# A minibinder against nascent polypeptide-associated complex protein

The binder covers a largely hydrophobic surface running from the target's N-terminal tail, across a helix rich in methionine and arginine, onto a beta sheet. The target is the nascent polypeptide-associated complex protein from the TACK group, and the binder has 86 residues in three helices.

Target sequence: MLKKLSPRELRRMMRRAGIDVEQLEDVEKVEIHLRSNEVIVITEPSVTKMNISGQATFQVVGQQIIREAKEAVEAPVETAPSIPEEDVLLVAQQAGVNSDTARKALEMTGGDLAQAILMLKGR

Starting binder: GSEVRRVLRIMRNFLQALASYLADEDDLEEALEAMEEFLTYIEENEDDEEDDEEAEELFMRFLLKFRRVVERAREAMRRRREEENQ

Predicted complex (target, then binder):
Amino acid sequence: MLKKLSPRELRRMMRRAGIDVEQLEDVEKVEIHLRSNEVIVITEPSVTKMNISGQATFQVVGQQIIREAKEAVEAPVETAPSIPEEDVLLVAQQAGVNSDTARKALEMTGGDLAQAILMLKGR
Amino acid sequence: GSEVRRVLRIMRNFLQALASYLADEDDLEEALEAMEEFLTYIEENEDDEEDDEEAEELFMRFLLKFRRVVERAREAMRRRREEENQ
């Protein structure tokens, strides 16, 4: 139908304009990690890479799944966020760290005070 | 379909996705018009002509306008990001 330009000539002309289009064939999935602690996962994606004026752009088409970011293995106790402030202060005092660090340790250990203190002391 | 038609579809979809970032749509319209001019020429000249310099010229003109649109959209995205950081 469009017999005026062969695929080889098409690619040559595009490269002269600073445009390179490549279909990525072996992409298993695409993950987009958002600052909101969410991950957009696109499965069985069709990914087209375009390099235009030295900058890469990707077009991704596929089924979208949204999940929470895998936080240090997503403790099976997702309810851990209800950590008492009292426990945070105790861990901070015992390990010699600030409250933010103590809170993170408690979240990682599922609210276990002893484990959080040991983790922070590194012994 | 042919490789040309497939590539043009990919590029057209990309241009349309960029439309919301462009403050001035003149460059976008010029790129789309150049694409239509190329396709019209190809459809009207299906006969087996020798080397077709006009087809190559029309296609190159589209490619350069396409690149300009992308560069304009990238600049607009950069400016929007700077405004958010202020």

All structures and outcomes here come from computer prediction, not from an assay. Each round alters the running best, and its substitutions are carried forward only where stated. Target residues are marked "target"; all others belong to the binder.

## The target's helix and sheet

Problem 1. F59 and L63 both rest on target M13 and M14, among other hydrophobic residues. Does F59L+L63Q bring stronger predicted binding than the start?

Solution. No, predicted binding weakens sharply. The variant cannot be placed reliably, perhaps because a smaller and a polar side chain cover this patch poorly.

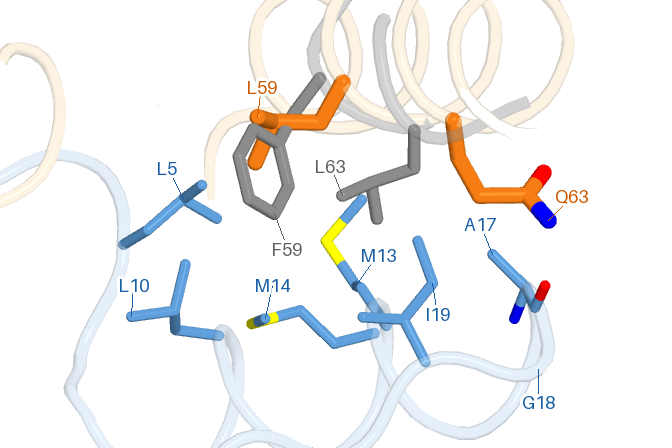
F59L+L63Q laid onto the earlier pose near target M13 and M14, with old side chains gray, new ones orange and target residues blue. The close-ups each come from a single predicted structure, whose polar contacts are dashed; the description keeps to bonds found in a majority of the models.

Problem 2. R6 grazes target Q23, while R74 hydrogen-bonds to target I52, Q55 and T57. What happens to predicted binding with R6W+R74F?

Solution. It goes up, making this the running best. W6 lies against target V21, Q23 and T48, and F74 against target Q55 and T57. Broad rings may suit the sheet better than flexible arginines.

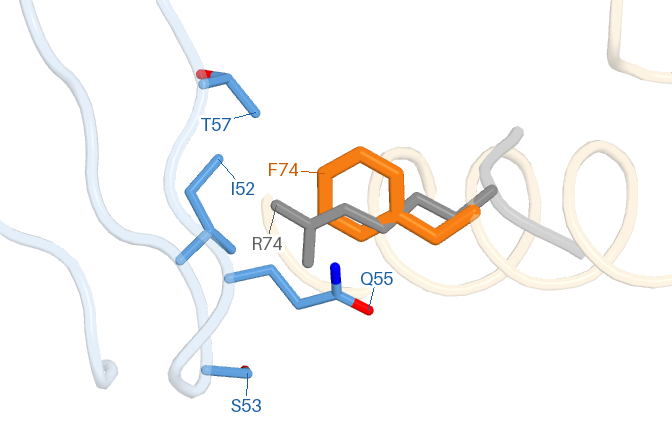
R74F beside target I52, Q55 and T57.

Problem 3. E3 forms a salt bridge with target R11; E56 and F59 touch target M13. How does E3Q+E56Y+F59R affect binding strength?

Solution. Predicted strength decreases. Y56 hydrogen-bonds to target R16, but the salt bridge disappears and R59 retains only target L5. Charge probably suits this hydrophobic site poorly.

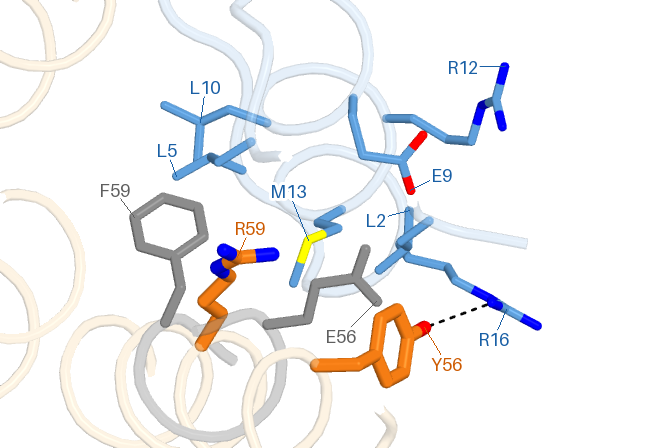
E56Y+F59R near target L5, M13 and R16.

Problem 4. L63 contacts target M13, M14, A17 and I19; R67 hydrogen-bonds to the backbone of target A17. Which is predicted to bind more tightly, L63T+R67M or the running best?

Solution. The running best. T63 reaches only target A17, and M67 shifts to target I19 and I52. Thinner coverage of the helix may be responsible.

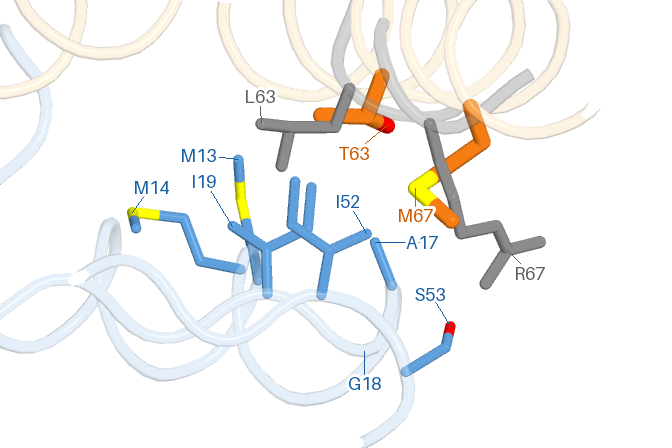
L63T+R67M around target M13, A17 and I19.

## The target's tail and adjoining helix

Problem 5. D48 and D52 both form salt bridges with target K4. Is D48S+D52E expected to bind more or less avidly?

Solution. About equally. S48 has no lasting contact and E52 only brushes target K4, suggesting these bridges add little.

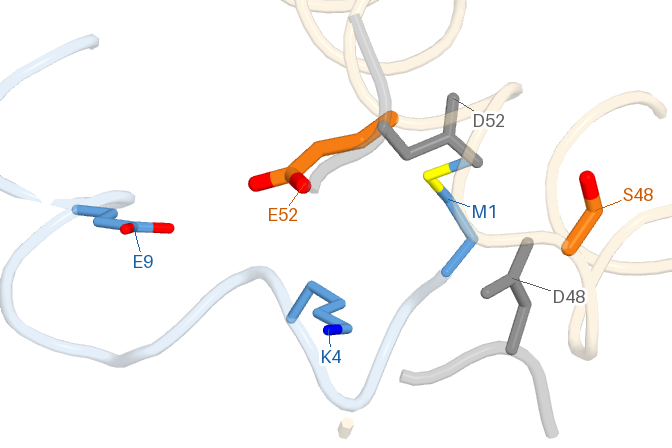
D48S+D52E near target K4 and E9.

Problem 6. E56 touches target M13, while F59 spans target L5, L10, M13 and M14. What would you anticipate from E56D+F59D?

Solution. A large predicted decline. D56 merely grazes target L2, and D59 keeps only target M13. Placing a carboxylate among hydrophobic side chains is probably costly.

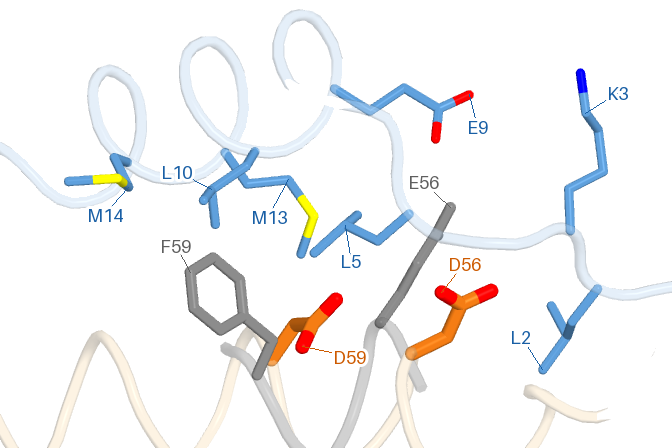
E56D+F59D near target L5, L10 and M13.

Problem 7. G1 scarcely meets target L2, and R67 bonds to the backbone of target A17. Does G1L+R67V strengthen binding?

Solution. No, modelled binding weakens. L1 finds no stable partner, and V67 touches target I19 instead. Losing arginine's hold on the helix end may matter.

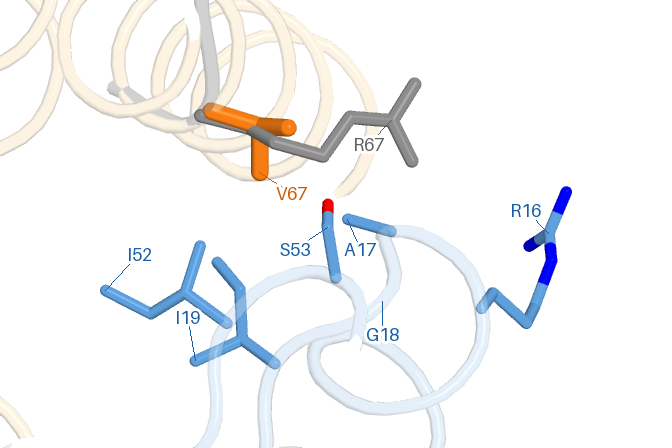
R67V beside target A17 and I19.

## Hydrophobic patches and their borders

Problem 8. F14 sits on target M50, I52 and T57, and F59 on target L5, L10, M13 and M14. What happens to predicted binding with F14Y+F59Y?

Solution. It goes down. Y14 gains a hydrogen bond to target T57 but leaves target I52, while Y59 loses target L5 and M14. The added hydroxyls may disturb how the rings fit.

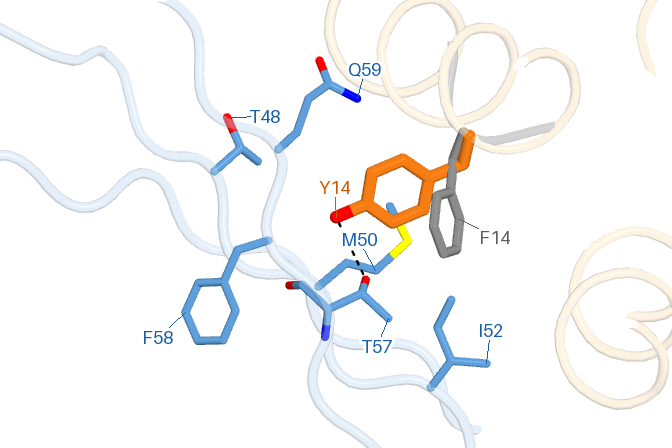
F14Y near target M50, I52 and T57.

Problem 9. N45 makes a backbone hydrogen bond with target K4, and F59 covers the target's helix. What is the impact of N45Y+F59V?

Solution. Computed binding strength decreases. Y45 meets target K3, while V59 misses target L10 and M14, plausibly because valine is too short.

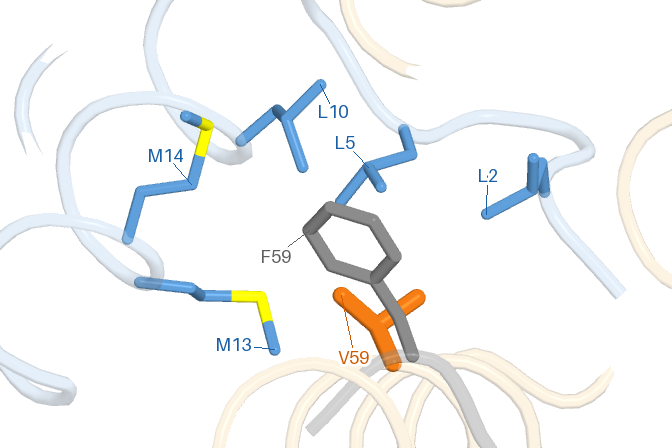
F59V among target L5, L10, M13 and M14.

Problem 10. V4 touches target L2 and L10; E71 hydrogen-bonds to target S53. Which binds more tightly, V4T+E71D or the running best?

Solution. Neither; the predictions look equivalent. T4 keeps target L10. D71 lets go of target S53, but R67 bonds to it instead, possibly compensating.

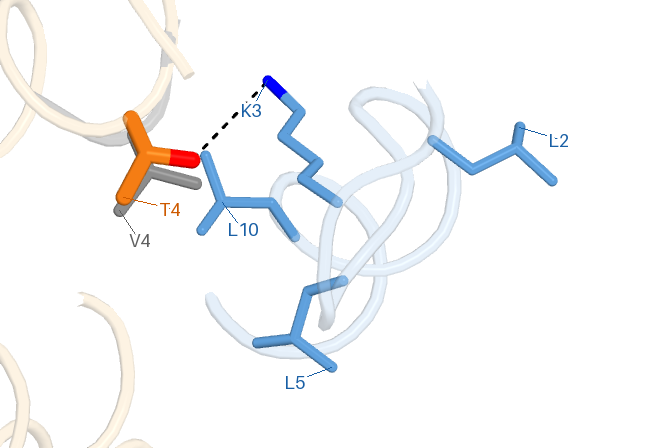
V4T near target L2 and L10.

Problem 11. E3 pairs with target R11, and D52 with target K4. Does E3F+D52K bind more or less avidly?

Solution. More avidly, by prediction, and it becomes the running best. F3 lies across target P7, L10 and R11, while K52 touches target K4 and L5 and forms a salt bridge with target E9. Either the ring or the reversed charge could help.

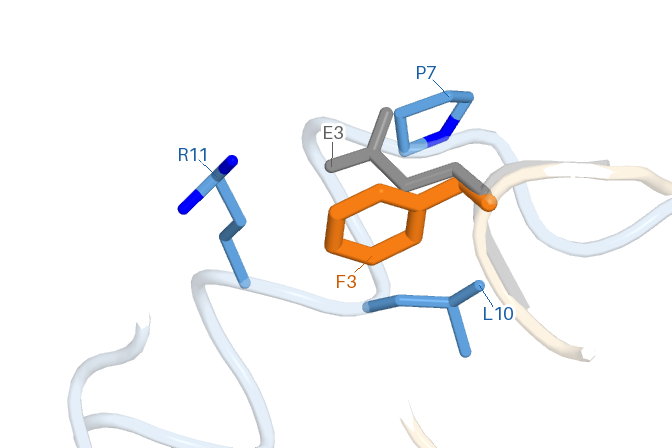
E3F beside target P7, L10 and R11.

Problem 12. F14 contacts target M50, I52 and T57, V70 touches target I52, and A73 has no regular partner. What would you anticipate from F14V+V70A+A73G?

Solution. A predicted improvement, which is carried forward. V14 barely reaches the sheet and G73 stays out of contact, but A70 keeps target I52. I10, M11 and F74 gain target Q59, M50 and I52, respectively, so less bulk may let neighbors settle closer.

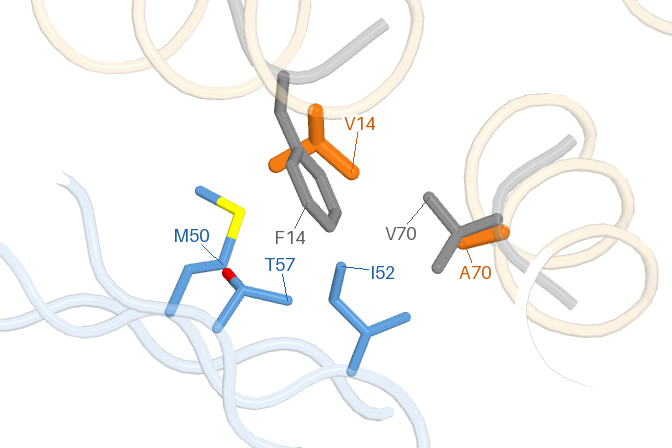
F14V+V70A near target M50, I52 and T57.

## The helix ends and the periphery

Problem 13. F3 covers target P7, L10 and R11; R67 both touches and hydrogen-bonds to target A17. Does F3A+R67K bring stronger binding?

Solution. No, predicted binding weakens. A3 reaches only target P7, and K67 keeps the hydrogen bond without the packing. Lost surface contact at either site could explain this.

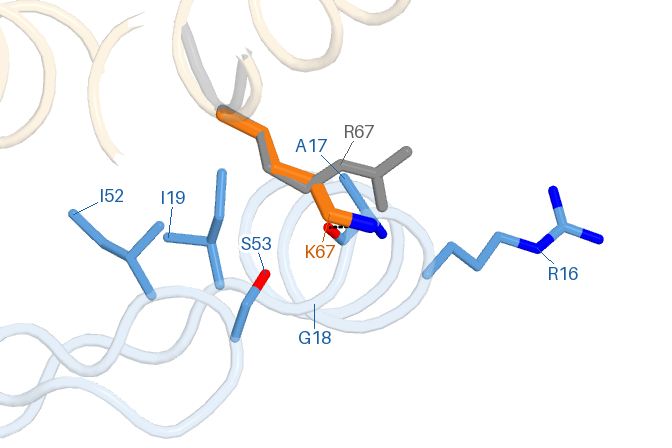
R67K near target R16, A17 and I19.

Problem 14. S2 and A55 skim the target's tail, while L63 nestles among target M13, M14, A17 and I19. What happens to predicted binding with S2P+A55L+L63Y?

Solution. It falls steeply, and no dependable pose emerges to explain why. Tyrosine may overfill the site, though the proline or the larger L55 could also interfere.

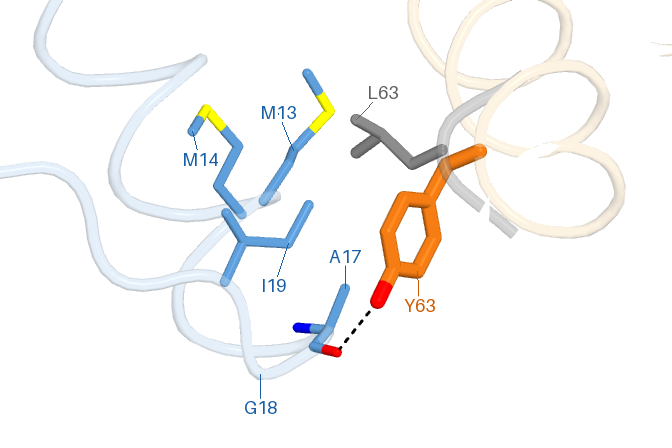
L63Y with target M13, M14, A17 and I19.

Problem 15. S2 and D51 lightly touch target M1 and K4, respectively. What is the impact of S2A+D51A?

Solution. Predicted strength is essentially unaffected. Neither alanine holds a contact, and there was probably little to lose.

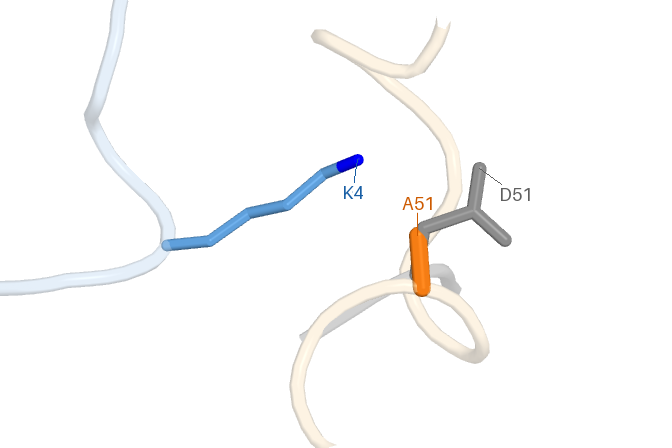
D51A beside target K4.

Problem 16. K52 pairs with target E9, and R78 brushes target Q55. Which binds more tightly, K52W+R78Y or the running best?

Solution. They are computed to be about equal. W52 moves to target K3, while Y78 touches and hydrogen-bonds to target Q55. These gains may offset the lost salt bridge, or the bridge may matter little.

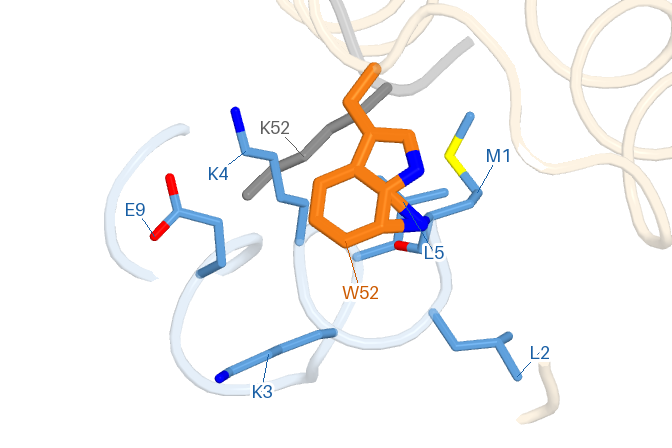
K52W near target K3, K4 and E9.

## What this target wants

The best design comes from round 12. It carries E3F+R6W+F14V+D52K+V70A+A73G+R74F and is predicted to bind far better than the start, with a confidently modelled interface.

Final binder: GSFVRWVLRIMRNVLQALASYLADEDDLEEALEAMEEFLTYIEENEDDEEDKEEAEELFMRFLLKFRRVAERGFEAMRRRREEENQ

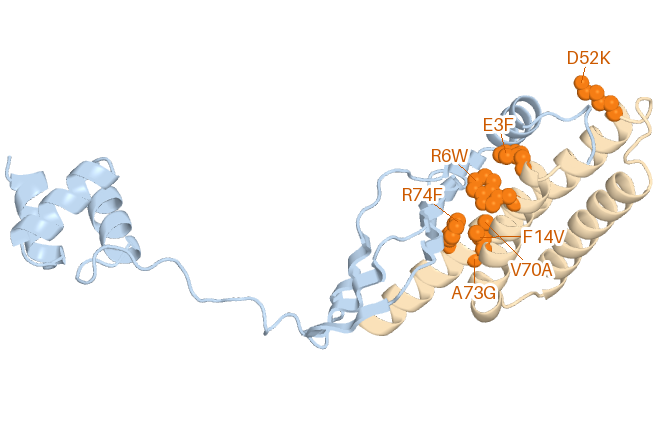
The final complex, with the target pale blue, the binder pale orange and side chains changed from the start as orange spheres.

The predictions favor F59 and L63 on the hydrophobic face of the target's helix, with R67 reaching the backbone of target A17. They also favor aromatic rings at position 3, by the start of that helix, and at 6 and 74 on the sheet, alongside small residues at 14, 70 and 73. Substitutions always came in groups, so each individual preference is an inference.

Salt bridges to target K4 appear dispensable. The changes to avoid, judging by the predictions, are smaller, charged or hydroxyl-bearing residues at 59, polar or bulkier ones at 63, and replacement of R67, even by lysine.